Fitting a Minibinder to a DUF433 Domain-Containing Protein

A surface that mixes apolar and charged side chains poses a double problem: a binder must shield the apolar groups from water without burying charges that have no partner. The largely helical site considered here, on a DUF433 domain-containing protein from the Terrabacteria group, was such a surface.

Target sequence: MTSVSDEQVAIIRTERGLTITGTRISLYDVIDLLKAHYPPKLIRDTFNLTDAQINVALSYIEANQAQIEAEYQEVLQTREEIRQYWEDRNRERLARIAAMPHKPGQEAIWAKLEEQKARRSAAQQQ

Starting minibinder, 91 residues: MDEILEEIARRGDAEDFALLIAPYGDDLRPIFLEAAEKEWSIEETFEKIVEFLEENEPELGDALREFIENYENDEEKLRELRRRLIIRAAQ

A model of the two together, with the target as the first chain:
């Protein structure tokens, strides 16, 4: 049963970019899952959309591919900048933890981390 | 359990948890596809993800269990975590 019986389903521009009316879901969110080869049913359920909402979004994407691809690339660039920032913060945090003496009772956890590092290094040399 | 993982699970930081799991996105994607096909509950879906992590990254599996336990009565938080994992598995 659709939840939008009195609301027109459309695509509007918001601060998030092209967005499904009545939701906070952008078309770029939908494209993430499309590029991962997720079927429309999974995309609909992931974002808690109605059939009307996902169908309008897919139709808009098909009709405006060049514009939306260009905007999607800008989104990807921003995500990469955020990822690099977050990765650098995590690296500093992980480096501080690795430099700390192991707490009593945590030797198994640390041994597992060292084993995983050794496996990764060996796989890279193949 | 890693100190970072403990903090993320305690705070309920779904985005940070999803970032740590991102390297396993190719392995999680089939789980989400099967969950959709078989209409698994969110609990059933998380159990499968935990089973995968216990075999491959036990500390992440433990952290996921703790996150789920900490927020078992907060449906919106658990839906947010699942959504973030689905999205990161696609990226």
């Amino acid at each position: 049963m659709t939840s939008v019986s009195d609301e027109q389903v459309a695509i509007i521009r918001t601060e998030r970019g092209l967005t499904i009316t009545g939701t906070r879901i952008s078309l770029y969110d939908v494209i993430d899952l499309l590029k991962a080869h997720y079927p429309p049913k999974l995309i609909r359920d992931t974002f808690n959309l109605t059939d009307a909402q996902i169908n309008v979004a897919l139709s808009y994407i098909e009709a405006n591919q060049a514009q939306i691809e260009a905007e999607y690339q800008e989104v990807l660039q921003t995500r990469e900048e955020i990822r690099q920032y977050w990765e650098d913060r995590n690296r500093e945090r992980l480096a501080r933890i690795a430099a700390m003496p192991h707490k009593p009772g945590q030797e198994a956890i640390w041994a597992k981390l060292e084993e995983q590092k050794a496996r990764r290094s060996a796989a890279q040399q193949q | 359990m890693d100190e970072i993982l403990e903090e993320i699970a305690r705070r309920g930081d779904a985005e940070d948890f999803a970032l740590l799991i991102a390297p396993y996105g190719d392995d999680l994607r089939p789980i989400f596809l099967e969950a959709a096909e078989k209409e698994w509950s969110i609990e059933e879906t998380f159990e499968k993800i935990v089973e995968f992590l216990e075999e491959n990254e036990p500390e992440l599996g433990d952290a996921l269990r703790e996150f789920i336990e900490n927020y078992e009565n907060d449906e919106e938080k658990l839906r947010e975590l699942r959504r973030r994992l689905i999205i990161r598995a696609a990226q």

All structures and all changes in binding came from computation, not from measurement. Each variant was made from, and compared with, the working design, meaning the best one so far. At first this was the starting minibinder, which could not be placed on the target with confidence.

The first variant carried L33->I in binder helix 3, and predicted binding was greatly improved. The binder now had a defined position, with its I33 against target Y38. Isoleucine is as apolar as leucine but branches nearer the backbone, so the gain probably came from shape, whether in meeting the ring or in seating the helix. This variant became the working design.

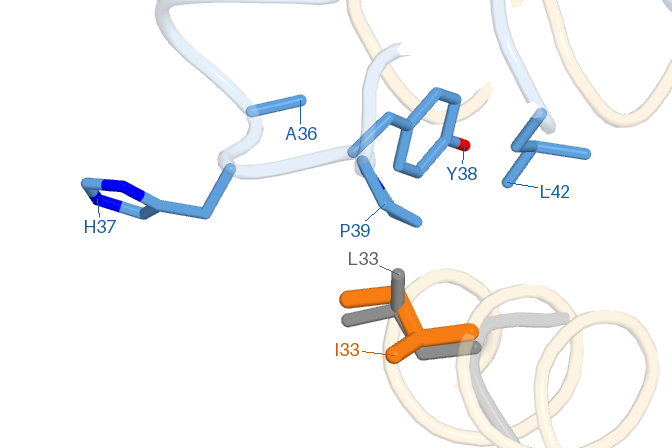
Binder edit L33->I, with the old side chain in gray, the new one in orange, and target A36, H37, Y38, P39 and L42 in blue. Dashes in these pictures mark polar contacts in a single prediction; the text counts only contacts that most of the models share.

With R83->K in helix 6, predicted binding was essentially unchanged. Arginine had rested on target T46 and hydrogen-bonded to its backbone, whereas lysine only grazed it. Elsewhere, binder D2 met target Q106, and binder R88 approached the similarly charged target R120. The hydrogen bond seemed dispensable, but the edit offered no advantage and was not kept.

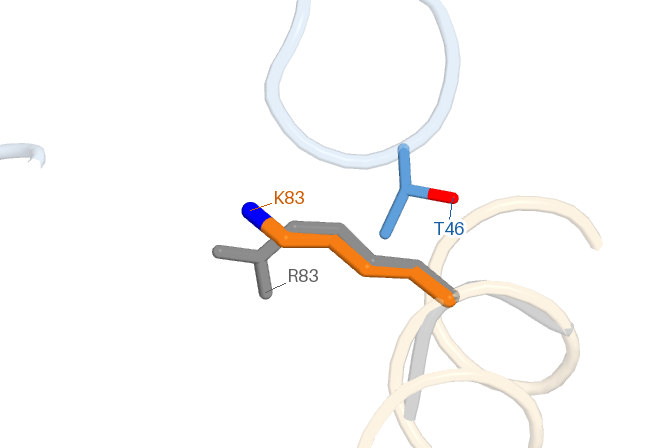
Binder edit R83->K beside target T46.

The edit R29->W in helix 3 sharply reduced predicted binding. Arginine had lain against target A36 and Y38, while tryptophan met Y38 and L42 in a shifted pose. Binder R79 and R82 found target N48 and the backbone of D45, but binder I33, I87 and A90 parted from target Y38, F47 and L33, respectively. The rigid indole apparently displaced packing worth more than it supplied, and R29 stayed.

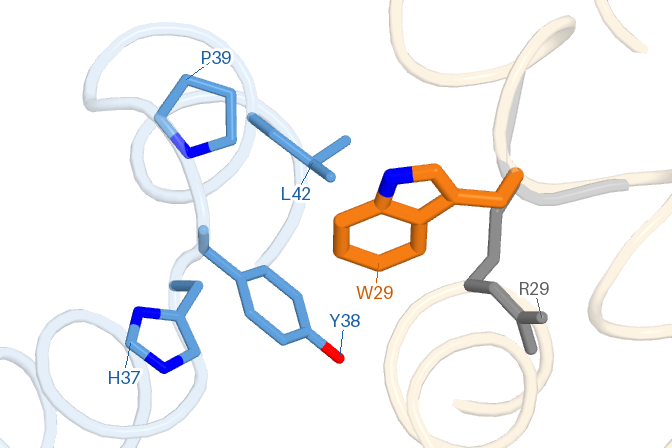
Binder edit R29->W with target H37, Y38, P39 and L42.

Next came I4->V in helix 1, which left predicted binding about level. Isoleucine had no lasting partner on the target, and the smaller valine touched target I109. An added apolar contact was thus no guarantee of a gain, and the edit was set aside.

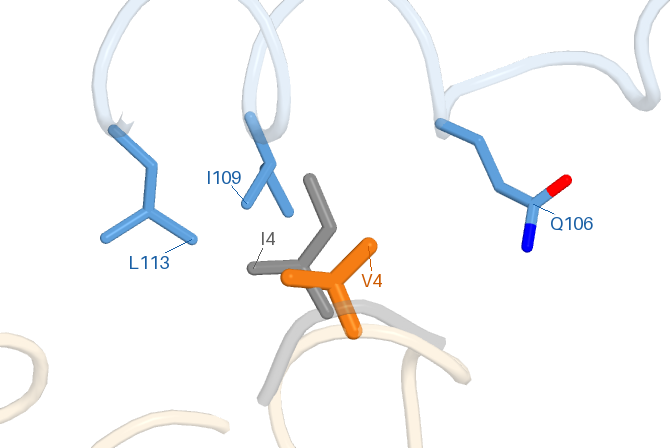
Binder edit I4->V with target Q106, I109 and L113.

The variant P23->E/A63->E/R83->K was expected to bind about as well as the working design. Binder positions 23, in a loop, and 63, in helix 5, made no persistent target contact before or after, so their new carboxylates presumably remained in water. Lysine again gave up the backbone hydrogen bond to target T46. None of the edits was retained.

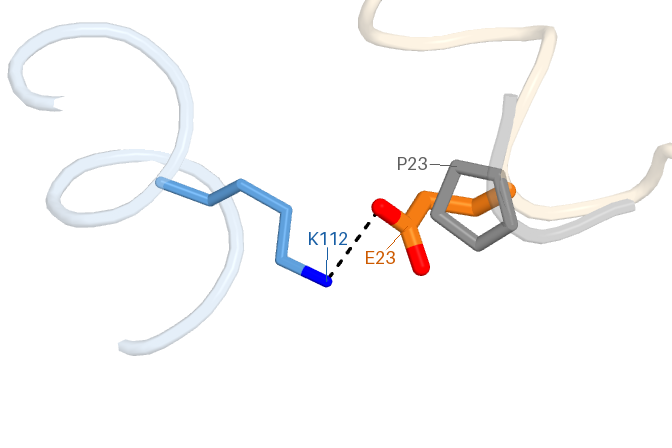
Binder edit P23->E with target K112.

For A36->H/E57->D/R82->L, predicted binding was improved. In helix 3, binder A36 had touched target L42 and used its backbone to hydrogen-bond to K41. Histidine packed against both and hydrogen-bonded to target D45, its polar ring suiting a spot where carbon surface adjoined a carboxylate. In a binder loop, E57 had lacked a steady partner, but the shorter D57 formed a salt bridge with target R93 and leaned on I97. Position 82, in helix 6, held no steady contact with either side chain.

The pose also shifted, bringing binder L5 onto target R93, and binder D16 and L20 onto target W86. The new polar pairings offered a plausible explanation, but no edit was tested alone, so none could take the credit. All three entered the working design.

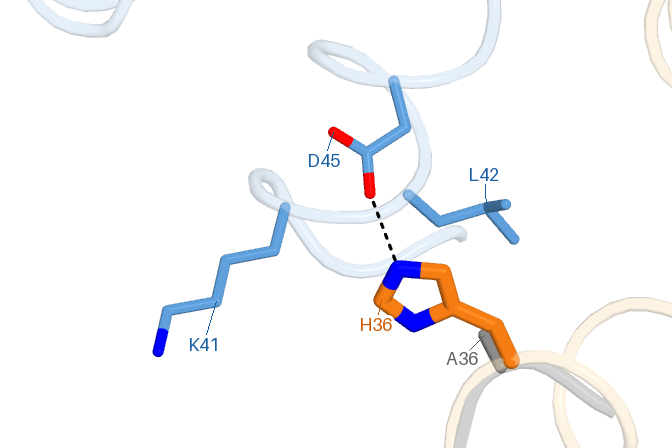
Binder edit A36->H with target K41, L42 and D45.

The combination L5->E/R83->N/Q91->E was expected to be a weaker binder. In helix 1, glutamate lost the contact that leucine had made with target R93, while binder position 83 stayed against target T46. The terminal Q91 had hydrogen-bonded to target D32 and packed against D32 and R79. Replacing its amide with a carboxylate put two negative charges together, although E91 also paired with target R120. As the pose moved, binder D16, L19 and L20 left target W86 for L113, K117 and K112. Both repulsion and lost packing may have contributed, and the variant was dropped.

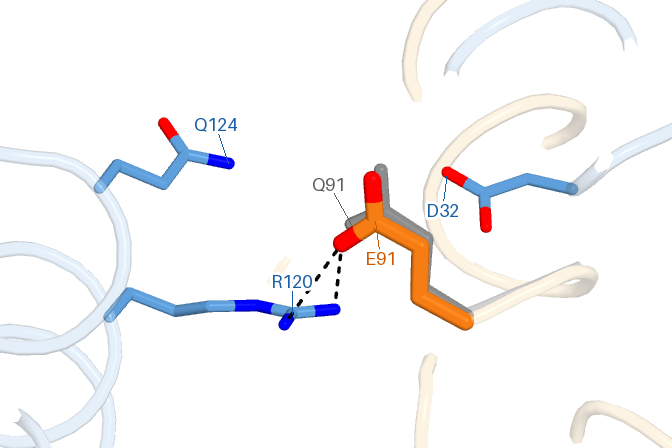
Binder edit Q91->E with target D32, R120 and Q124.

Making R79->K in binder helix 6 had no appreciable effect on predicted binding. Neither side chain engaged the target steadily, and the positive charge was conserved. The working design kept its arginine.

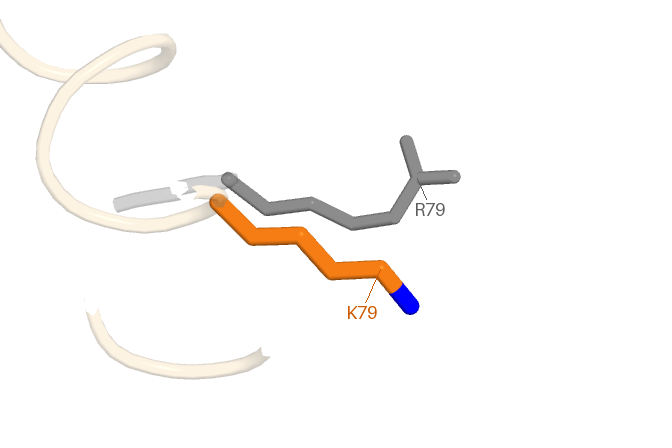
Binder edit R79->K, with no target residue near enough to be drawn.

With D16->Y/E55->H/I86->P, predicted binding was greatly reduced, and no reliable complex emerged. Previously, binder D16 in helix 2 had met target W86, and E55 in helix 4 had brushed target Q106. Binder I86, in helix 6, had packed against target Y38 and T46, with a hydrogen bond from its backbone to Y38. Proline lacks the amide hydrogen used in helical bonding, making it a likely but unproven cause. The edits were discarded.

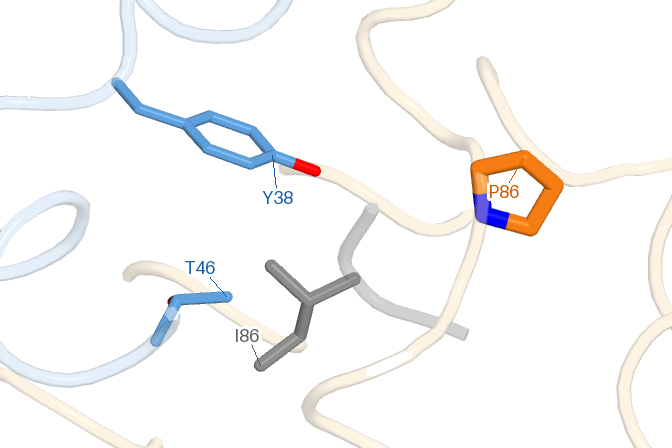
Binder edit I86->P with target Y38 and T46.

When R83->K was tried on the updated working design, predicted binding stayed much the same. Both side chains lay against target T46, probably because either could offer a run of methylene groups. Arginine remained.

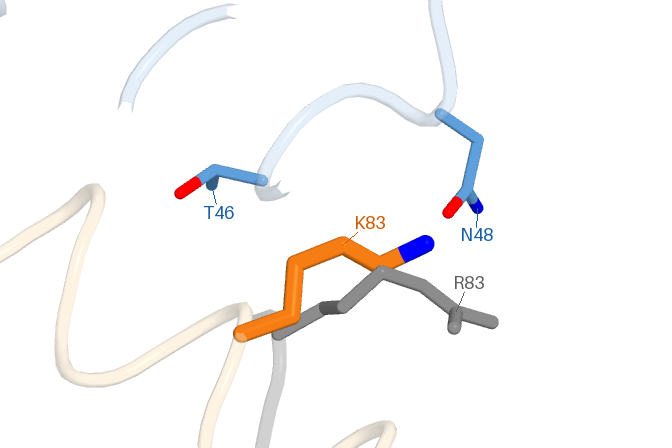
Binder edit R83->K with target T46 and N48.

The variant F32->I/E55->T/R83->N was expected to be neither appreciably stronger nor weaker. In helix 3, F32 had only skimmed target Y38 and L42, whereas isoleucine settled against Y38. Threonine lost the faint contact with target Q106, and asparagine kept the packing against target T46 while adding a hydrogen bond to its backbone. Meanwhile, binder I33 left target P39, and binder H36 lost its bond to target D45. These changes either balanced or mattered little, and the edits were not adopted.

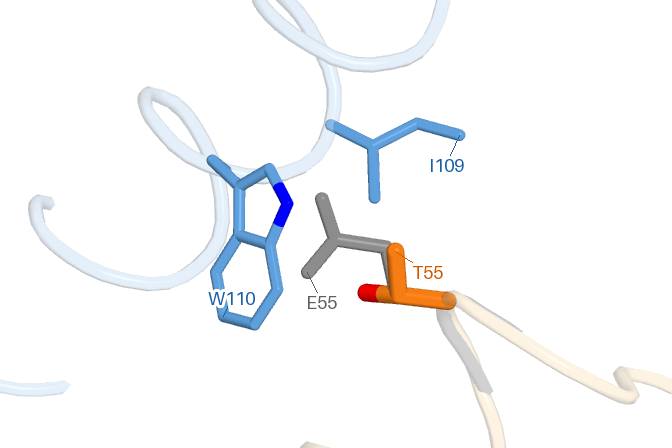
Binder edit E55->T with target I109 and W110.

The single edit I87->T in helix 6 reduced predicted binding. Isoleucine had fitted against target T46 and F47, but threonine made only glancing contact with these and with target L33. Threonine keeps the branched shape but is smaller and carries a hydroxyl, a poor match for a phenyl ring. Binder I33 and H36 also lost their links to target P39 and D45, but the preceding variant had tolerated those losses. That pointed to packing at position 87 as the cause, and isoleucine was retained.

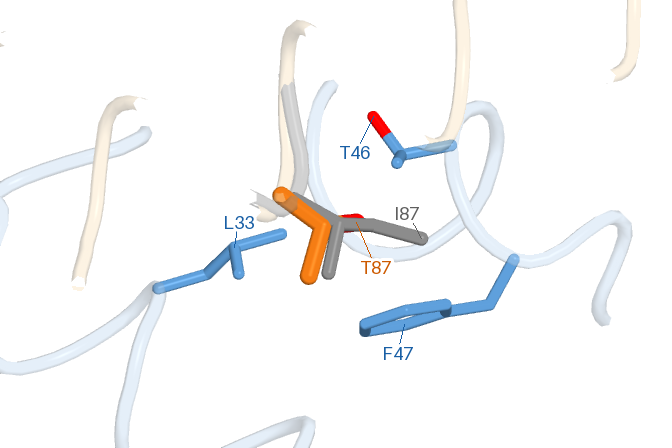
Binder edit I87->T with target L33, T46 and F47.

A much weaker binder was expected from I4->F/R83->K/I86->L. Where I4 had grazed target R89, phenylalanine packed against R89 and W86. Lysine stayed on target T46, and leucine preserved the contacts of I86 while adding target L33 and L42. Binder I33 lost target P39, but that had been tolerated before, so the contacts did not explain the decline. Since R83->K alone had been neutral, suspicion fell on the other two edits or on the combination. None was kept.

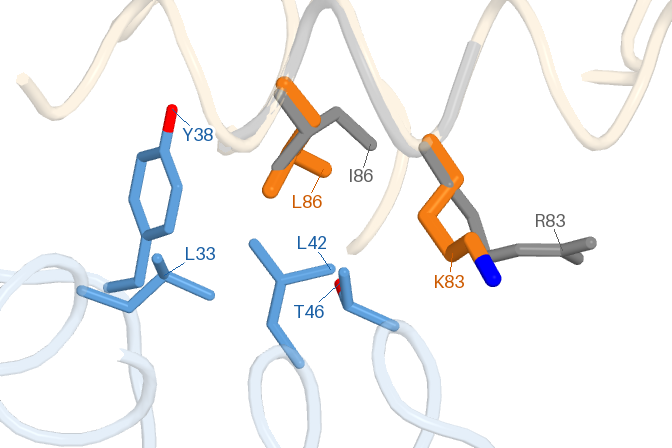
Binder edits I86->L/R83->K with target L33, Y38, L42 and T46.

After E55->S in helix 4, predicted binding was effectively unchanged. Serine gave up the marginal contact with target Q106, as threonine had, suggesting that it contributed little. The working design stood.

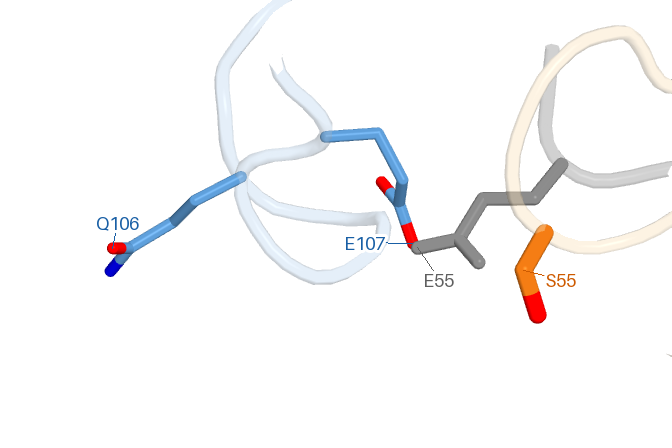
Binder edit E55->S with target Q106 and E107.

The edit R29->L in helix 3 brought a large reduction in predicted binding. Arginine had covered target A36 and Y38, but with leucine the binder could not be positioned reliably. Since tryptophan had also fared badly, apolar bulk seemed unable to replace the reach, flexibility or charge of arginine, which was retained.

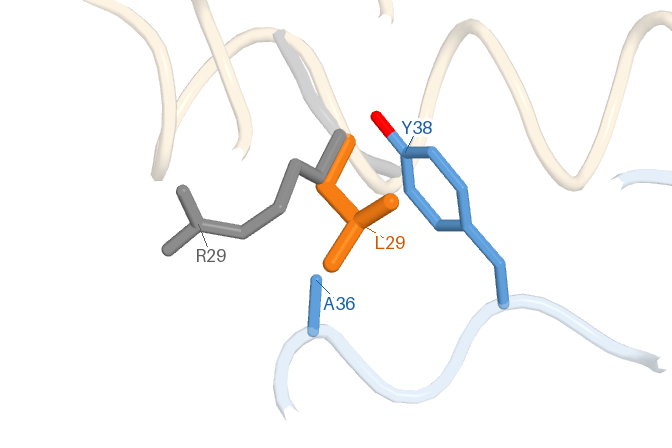
Binder edit R29->L with target A36 and Y38.

The variant E59->Q/I86->R/A90->F was expected to bind far more weakly, and it had no well-defined position on the target. In helix 5, binder E59 had lain against target R93 and formed a salt bridge with R96, which neutral glutamine could not reproduce. In helix 6, binder I86 had met target Y38 and T46, and A90 had nestled against target L33 and Y38. A lost ion pair, a buried charge or crowding by the phenyl ring could each have been responsible. The edits were rejected.

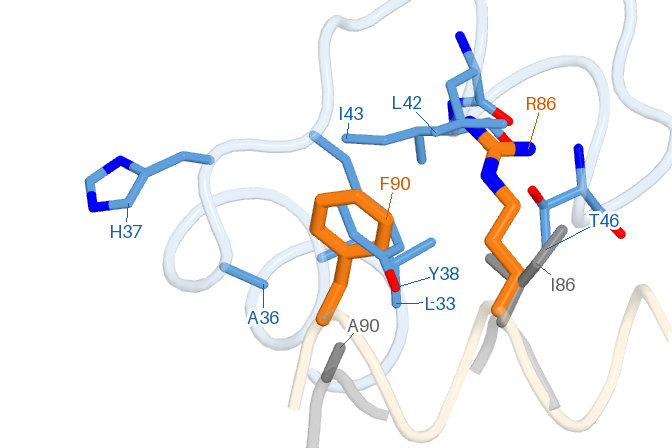
Binder edits I86->R/A90->F with target residues including L33, Y38, L42 and T46.

The best design overall was therefore L33->I/A36->H/E57->D/R82->L. It had a confidently modelled interface and was expected to be a much stronger binder than the starting design.

Final sequence: MDEILEEIARRGDAEDFALLIAPYGDDLRPIFIEAHEKEWSIEETFEKIVEFLEENDPELGDALREFIENYENDEEKLRELLRRLIIRAAQ

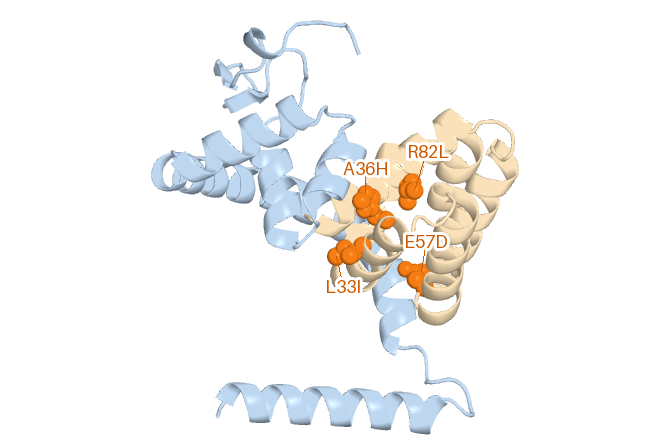
The final complex, with the target in pale blue, the binder in pale orange, and side chains that differ from the start as orange spheres.

The predictions favored a closely fitted, largely apolar surface around target Y38 and its neighbors L33, P39, T46 and F47. Single edits gave the clearest support to binder I33 over leucine, I87 over threonine, and R29 over tryptophan or leucine. Binder I86 and the small A90 completed this surface, although they were changed only alongside other positions.

Around that center, on evidence from combined edits and modelled contacts, the predictions favored complementary polar groups: binder H36 by target D45, acidic D57 and E59 facing target R93 and R96, and the neutral amide of Q91 by target D32. Binder D16, L19 and L20 covered target W86, while binder positions 55, 79 and 83 tolerated substitution. The less favored variants suggested avoiding proline in helix 6, an acid beside target D32, and new polarity or bulk in the apolar center.